# Fitting a minibinder to the loops of a bacterial phosphatase

How does a small helical protein hold a surface made mostly of loops? This site on a protein tyrosine phosphatase from Bacteriovorax stolpii mixes hydrophobic side chains, charges of both signs and exposed backbone. A binder must cover the greasy parts without stranding polar groups away from water.

Target sequence: MKKVLFVCLGNICRSPAAEGAMVHLIKQKGLEAGFLIDSAGTSGFHEGDDPDHRMIAQAKLRNILLPSKSRPLLKSDFEKFDLIVCMDKSNFSNAKRIAEDEKHAAKLRMMTDYFQNEDLKKRFHEIPDPYYGSKKDFDLVLDLVLDACEGLLKKIHE

Starting binder: QMPTLRQFLRKHARAVRRTRALYRRGQINLRAYRAQLRFLRRMRRRILREARRAGPDKLYPPH

In silico complex, binder last:
């Protein structure tokens, strides 16, 4: 079983979208039994909240459910998960601060490392935070995380 | 609608308490604890500035 944790700042927009996208892709391929997928935030500010309603709405248009509630990233997550995938460089830096040693720090990844689309690789070096944006920004996040989850799934399933 | 300043400040205070509890339980280390408090202080300063400019009932971001 492969255990993957997606991490952003608040755990209400980007990391719930990545979690939902990954679960959606795994289900489409009949691989559910082989994976544990979760998400967390580098800030606990939104702990207990559902995902942002705008992200829920845009994910629903693609038949992707976002069932998680926001929670903080914990030291114990570095023991539990095989990979901890960060949405931006700030998320990565903050997650690395929680990682106590090289073994744990070695689990950290950037979401953008898994892009399959060459144009996305050139254009995006982080998954942008849509929080202060419009509908187009939420749609963009879904496009980016879906492409990256395809690449991630290929890498960890093989 | 946008959250009130009061609603935001209550949520902020809760986040500070929970961050301290995580540190006490050993779920984050001192460096991470201090970084989180710095982040929460910056967030609070930003929101207070926005409340002065836009009014306490017109803040972003709402959930």
């Amino acid at each position: 079983m492969k255990k993957v944790l997606f991490v952003c700042l608040g755990n209400i927009c980007r990391s719930p979208a990545a979690e939902g996208a990954m679960v959606h892709l795994i289900k489409q391929k009949g691989l559910e039994a082989g994976f544990l997928i979760d998400s967390a935030g580098t800030s606990g500010f939104h702990e207990g909240d559902d995902p942002d309603h705008r992200m829920i709405a845009q994910a629903k248009l693609r038949n992707i459910l976002l069932p998680s509630k926001s929670r903080p990233l914990l030291k114990s997550d570095f023991e539990k998960f095989d990979l901890i995938v960060c949405m931006d460089k700030s998320n990565f830096s903050n997650a690395k601060r929680i990682a106590e040693d090289e073994k744990h720090a070695a689990k950290l990844r950037m979401m953008t490392d898994y892009f399959q689309n060459e144009d996305l690789k050139k254009r995006f070096h982080e998954i942008p935070d849509p929080y202060y944006g419009s509908k187009k920004d939420f749609d963009l996040v879904l496009d980016l995380v879906l492409d990256a989850c395809e690449g991630l799934l290929k890498k960890i399933h093989e | 609608q946008m959250p009130t300043l009061r609603q935001f400040l209550r949520k902020h205070a809760r986040a500070v308490r929970r961050t301290r509890a995580l540190y006490r339980r050993g779920q984050i280390n001192l460096r991470a604890y201090r970084a989180q408090l710095r982040f929460l202080r910056r967030m609070r300063r930003r929101i207070l500035r926005e409340a002065r400019r836009a009014g306490p009932d017109k803040l972003y971001p709402p959930h």

Every structure and outcome here is a model's prediction, untested by experiment.

The 63-residue binder has two helices, a connecting loop and a C-terminal tail. Each mutant is compared with the parent sequence, the best design so far, and its substitutions are kept only if it does better. Substitutions come in pairs, so their individual effects are uncertain.

## The helical faces and adjoining loops

What happens to predicted binding with L22E/L40E is that it drops sharply. In the parent sequence, L22 rests on target P72 and L74, and L40 on target F45. The mutant has no reliable pose, but burying carboxylates against these nonpolar surfaces would probably be costly.

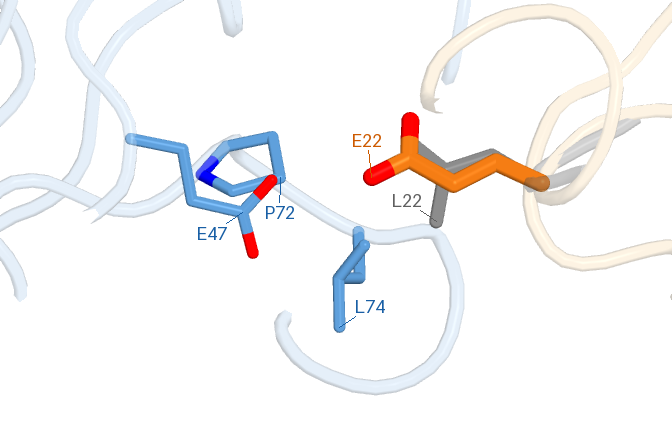
L22E, laid onto the earlier pose near target E47, P72 and L74, with the old side chain gray, the new one orange and target residues blue. Each close-up shows one of several predicted models, with close polar atoms joined by dashes; the description keeps to bonds found in a majority of the models.

Here's what L40Y/H63P does to this binder: it raises predicted affinity. Y40 keeps the leucine's contact with target F45 and adds hydrogen bonds to target S43 and the backbone of G44 and F45. At the tail's tip, H63 only grazed the target, whereas P63 lies against target Y132 and hydrogen-bonds through its backbone to target H46. These gains plausibly outweigh a lost bond from binder P61 to target Y131. Both substitutions are kept.

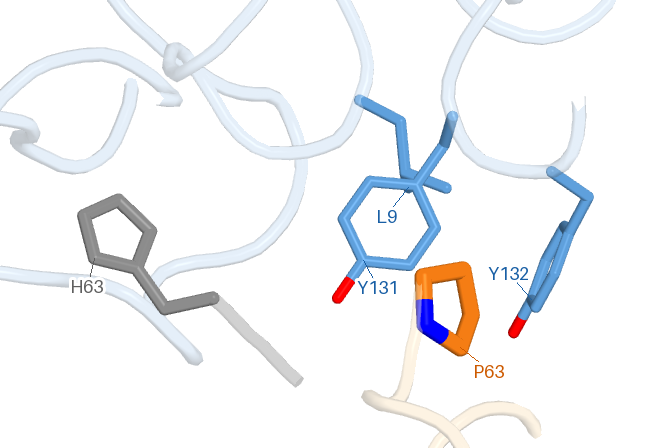
H63P near target L9, Y131 and Y132, with the old binder laid onto the new pose.

The Q27D/P61M mutant gains predicted affinity. In the connecting loop, D27 gives up the glutamine's contacts with target L74 and S76 but keeps a backbone bond to target K75, which binder G26 now bonds to as well. In the tail, P61 lay on target Y131, while the longer M61 reaches target F45 and bonds to Y131 through its backbone. Extra cover for F45 may help, and this becomes the parent sequence.

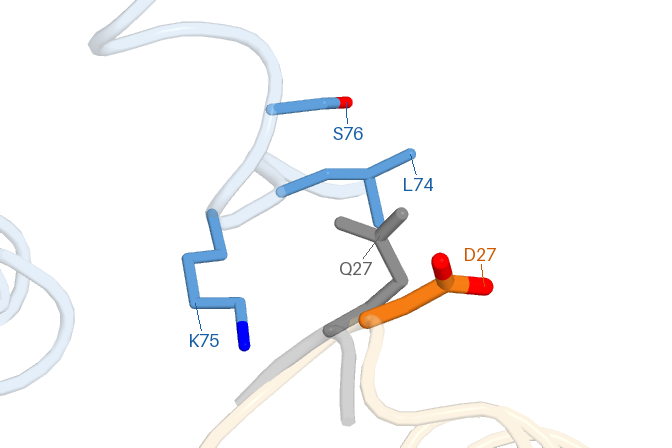
Q27D beside target L74, K75 and S76.

With R18K/M43P in place, the binder is predicted to fall far short of the parent sequence. K18 preserves the salt bridge to target E47 but loses the arginine's packing there. P43 gives up the methionine's contact with target F45. Proline lacks the amide hydrogen a helix needs, so it may distort helix 2, consistent with binder Y40 losing hydrogen bonds.

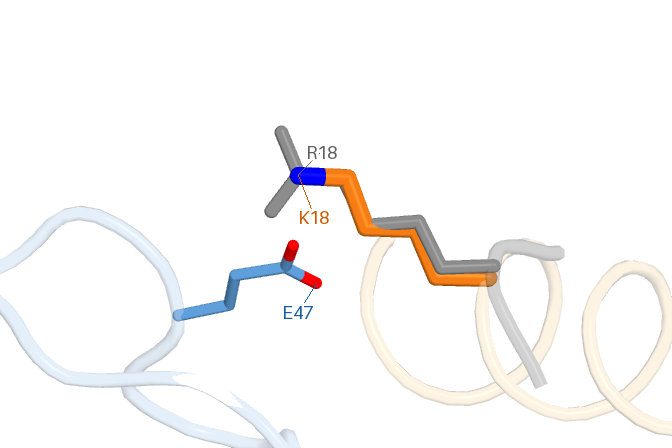
R18K beside target E47.

## The tail and the surfaces around it

P62A/P63D, set against the parent sequence, is predicted to be weaker. A62 still touches target F45, but its backbone bonding moves from target H46 to Y131 and Y132. P63, which by now contacts target L9, Y131 and Y132, becomes an aspartate holding only Y132. Losing both prolines probably loosens the tail.

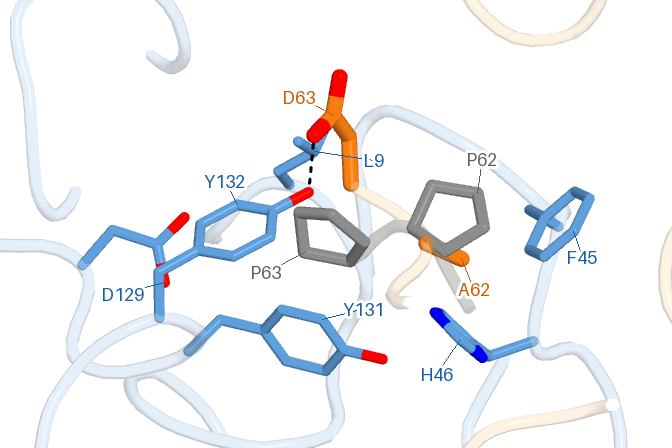
P62A and P63D among target L9, F45, H46, D129, Y131 and Y132.

Under G26W/Y40T, predicted binding falls steeply, and no dependable pose emerges. Threonine is probably too short to replace Y40's packing on target F45 and its hydrogen bonds to that loop. Tryptophan may also disfavor the turn that lets G26 bond to target K75.

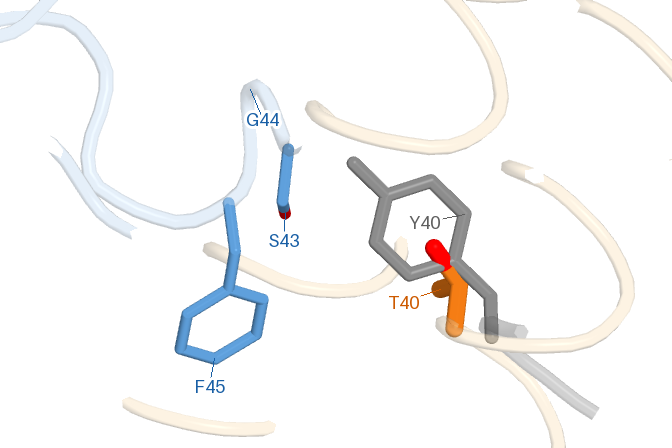
Y40T near target S43, G44 and F45.

Here's the effect of R18F/M61E: it lowers predicted affinity. F18 lies against target E47 and P72 but cannot form the arginine's salt bridge. E61 loses the methionine's contact with target F45 and its backbone bond to target Y131, merely brushing the tyrosines. Each new side chain seems mismatched in polarity to its surroundings.

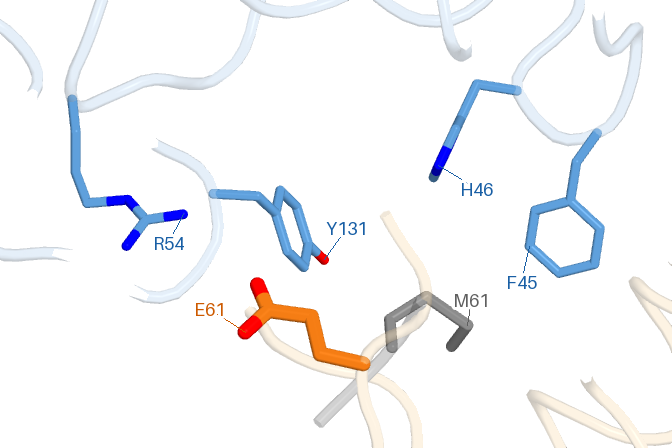
M61E near target F45, H46, R54 and Y131.

The N29H/P62A mutant loses predicted affinity. N29 hydrogen-bonds to target E100 and the backbone of target R97, and the bulkier histidine makes neither bond. A62 retains the proline's contacts, yet binder M61 slides from target F45 onto the tyrosines, as it also left F45 in the earlier P62A mutant. P62 may help position its neighbor.

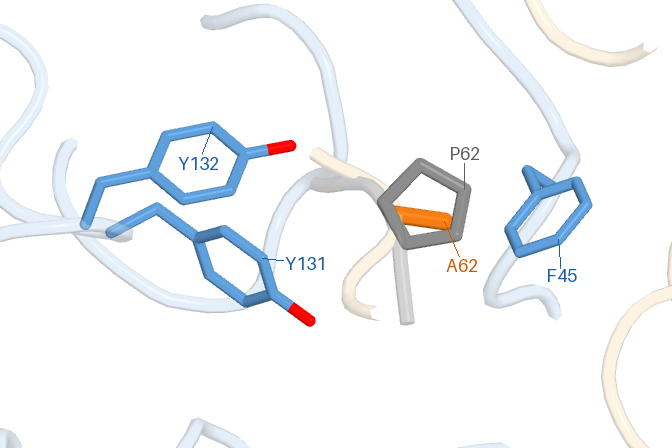
P62A near target F45, Y131 and Y132.

With A35D/P63T, the binder is expected to underperform the parent sequence. D35 trades packing on target R97 for a salt bridge, but T63 only skims target L9 and leaves both tyrosines. Binder R18 also loses its salt bridge to target E47. The new ion pair apparently cannot repay these losses.

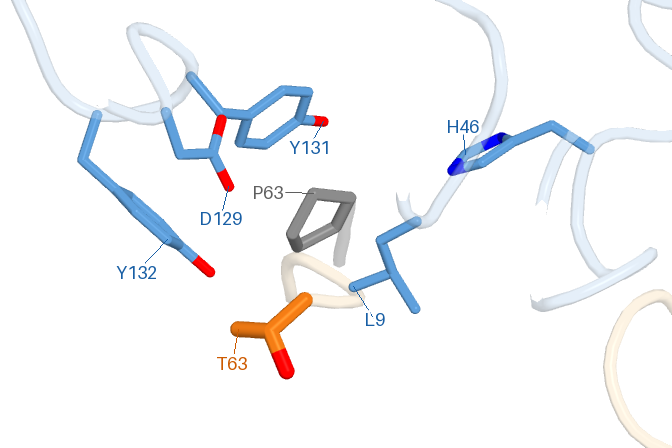
P63T near target L9, H46, D129, Y131 and Y132.

P3I/Y60Q comes out stronger than the parent sequence in the prediction. Neither residue at position 3 holds the target. Y60 has lost its initial contact with target Y132 by this stage, and the slimmer Q60 restores it, while binder M61 settles on target H46. A better-seated tail may be the reason, although binder K11 and Y40 each lose a hydrogen bond. Both substitutions carry forward.

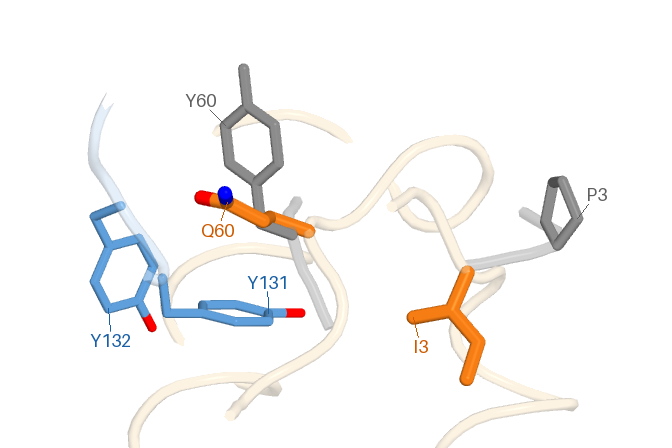
Y60Q and P3I, with target Y131 and Y132.

## Around target R97, F45 and K75

What happens to predicted binding with I28V/R31E is that it stays about level. Position 28 hardly reaches target L73 either way. E31 swaps the arginine's hydrogen bonds to the backbone of target R97 and A99 for a salt bridge with R97, while binder N29 loses its bond to target E100. The changes may roughly cancel, and the parent sequence stays.

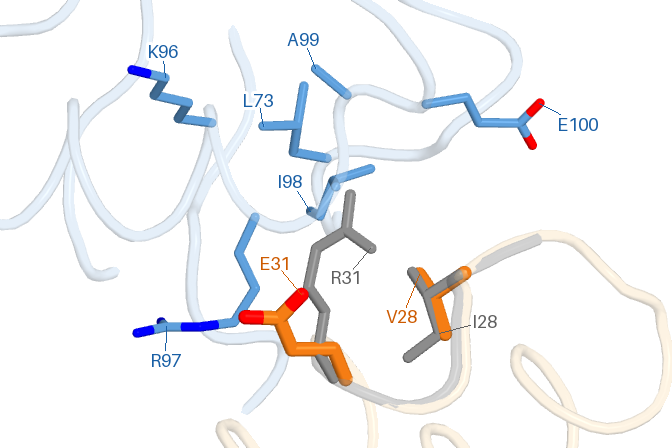
R31E and I28V near target L73, K96, R97, I98, A99 and E100.

Here's what A15M/M43I does: it greatly lowers predicted affinity. Both positions touch target F45 before and after, so the contacts alone do not explain the drop. Methionine may crowd a space suited to alanine, and branched isoleucine may fit less well than flexible M43.

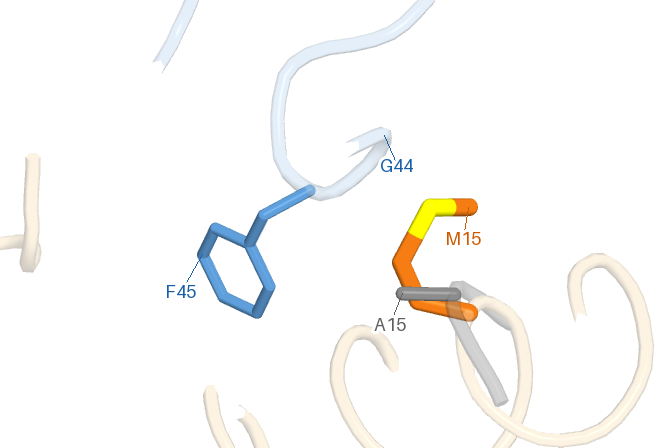
A15M beside target G44 and F45.

The F8L/P63F mutant gives up predicted affinity. L8 scarcely reaches target F45, which the aromatic F8 packed against. F63 leaves the target tyrosines for target L9, G10, S43, F45 and H46, while binder F39 loses target S43. This broader spread of contacts seems not to compensate for the ones surrendered.

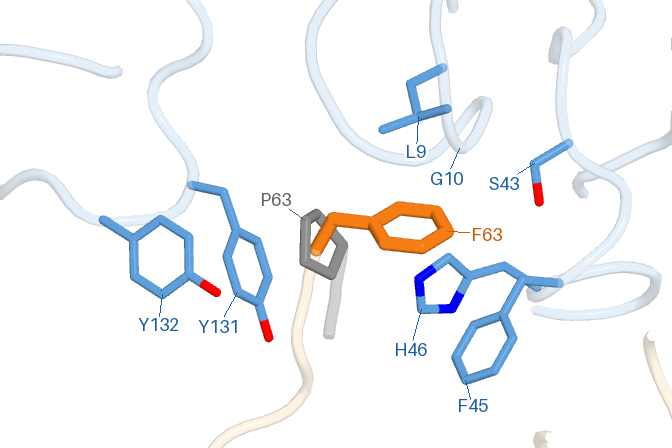
P63F among target L9, G10, S43, F45, H46, Y131 and Y132.

With D27N/R46I in place, the binder is predicted to roughly match the parent sequence, which is retained. N27 makes the same backbone bond to target K75, suggesting that the aspartate's charge is dispensable. Binder position 46 has no lasting target contact as either arginine or isoleucine.

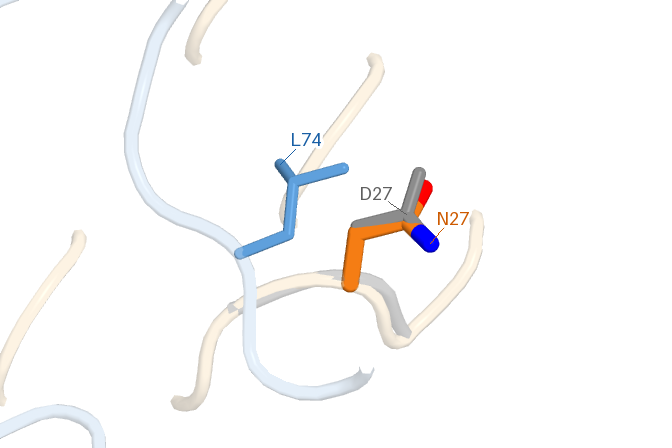
D27N beside target L74.

## Helix 2 and the connecting loop

A32R/M61A compares as weaker than the parent sequence in the model. Where A32 made only glancing contact, R32 reaches target T42 and I98 and bonds to the T42 backbone, though binder A35 loses target R97. A61 keeps its backbone bond to target Y131 but no longer covers target H46. Position 61 seems to need a longer nonpolar side chain.

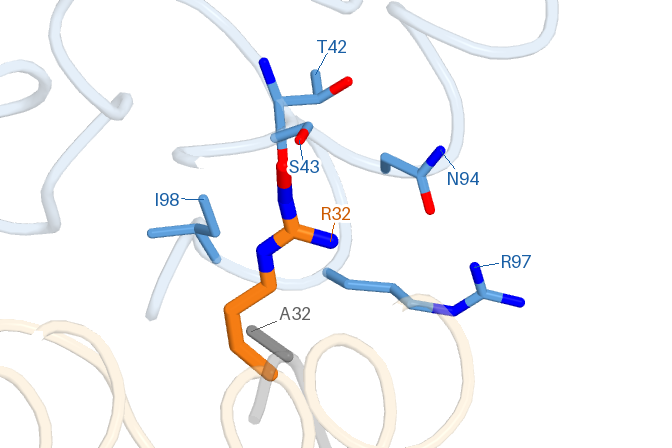
A32R near target T42, S43, N94, R97 and I98.

Predicted binding goes down with D27S/F39H. S27 preserves the backbone bond to target K75. H39 keeps the phenylalanine's contacts with target L9 and S43 and adds a hydrogen bond to S43. However, binder Y40 loses its bond to the target F45 backbone, and binder P62 loses its packing there. A more polar ring beside L9 may unsettle the patch.

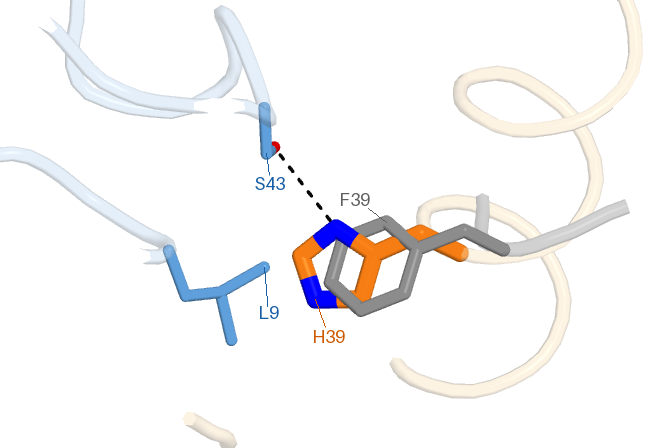
F39H beside target L9 and S43.

Here's what comes of M43F/R46H: lower predicted affinity. Binder position 46 remains away from the target, and F43 touches target F45 as methionine did. The rigid ring may shift the helices, since binder R18 loses its salt bridge to target E47 and binder Y40 its bond to the F45 backbone.

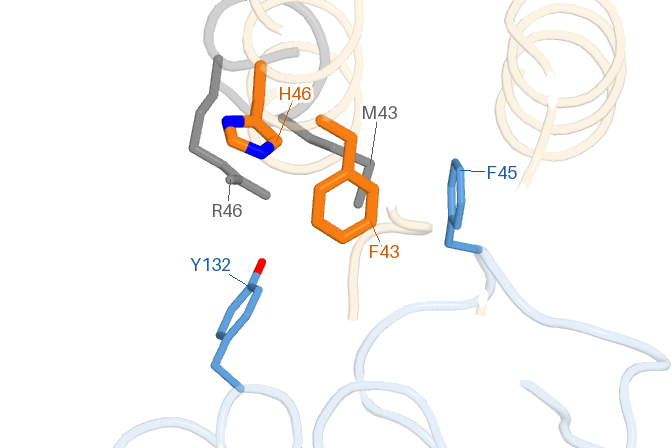
M43F and R46H, with target F45 and Y132.

The N29R/P62F mutant loses affinity in the prediction. R29 bonds to the target A99 backbone and lies against target E100, but both of the asparagine's hydrogen bonds disappear. F62 keeps the backbone bond to target H46 yet loses the proline's packing on target F45. Compact residues appear to fit both places better.

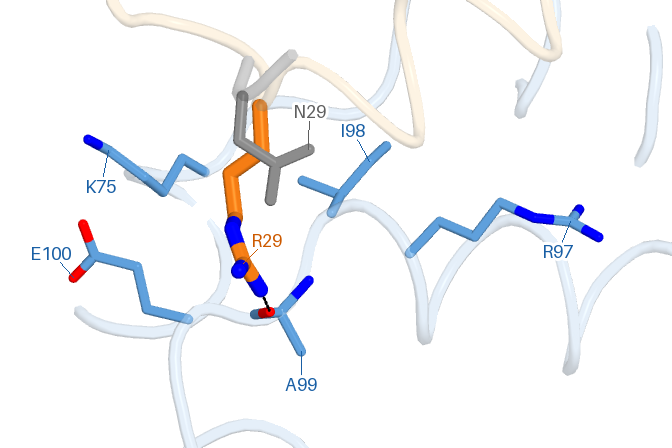
N29R near target K75, R97, I98, A99 and E100.

## What this surface asks of a binder

The best design carries P3I/Q27D/L40Y/Y60Q/P61M/H63P. It has a confidently modelled interface and is predicted to bind far better than the starting binder.

Final binder: QMITLRQFLRKHARAVRRTRALYRRGDINLRAYRAQLRFYRRMRRRILREARRAGPDKLQMPP

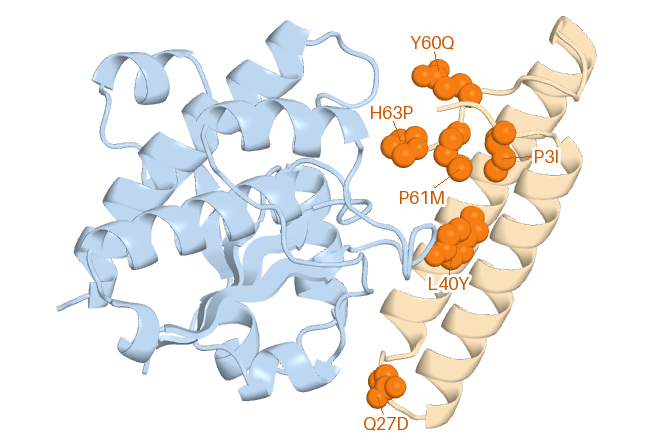
The final complex, with the target pale blue, the binder pale orange and side chains that differ from the start as orange spheres.

The predictions favor a closely fitted shell around target F45: aromatic F8, small A15, flexible M43 and a tyrosine at binder position 40 that also bonds to the target backbone. Nearby, they favor nonpolar F39 on target L9 and L22 on target P72 and L74. In the binder's tail, Q60, M61 and prolines at 62 and 63 are preferred against target F45, H46, Y131 and Y132.

Around that core, binder K11 and R18 pair with target D49 and E47, the backbone at binder positions 26 and 27 holds target K75, and N29 bridges target R97 and E100. Binder positions 28, 31 and 46 look more tolerant.

The predictions argue against acids on the hydrophobic patches, proline within helix 2, reshaping the side chains around target F45 and replacing the terminal prolines. An added salt bridge or hydrogen bond is unlikely to help if it comes at the expense of that fit.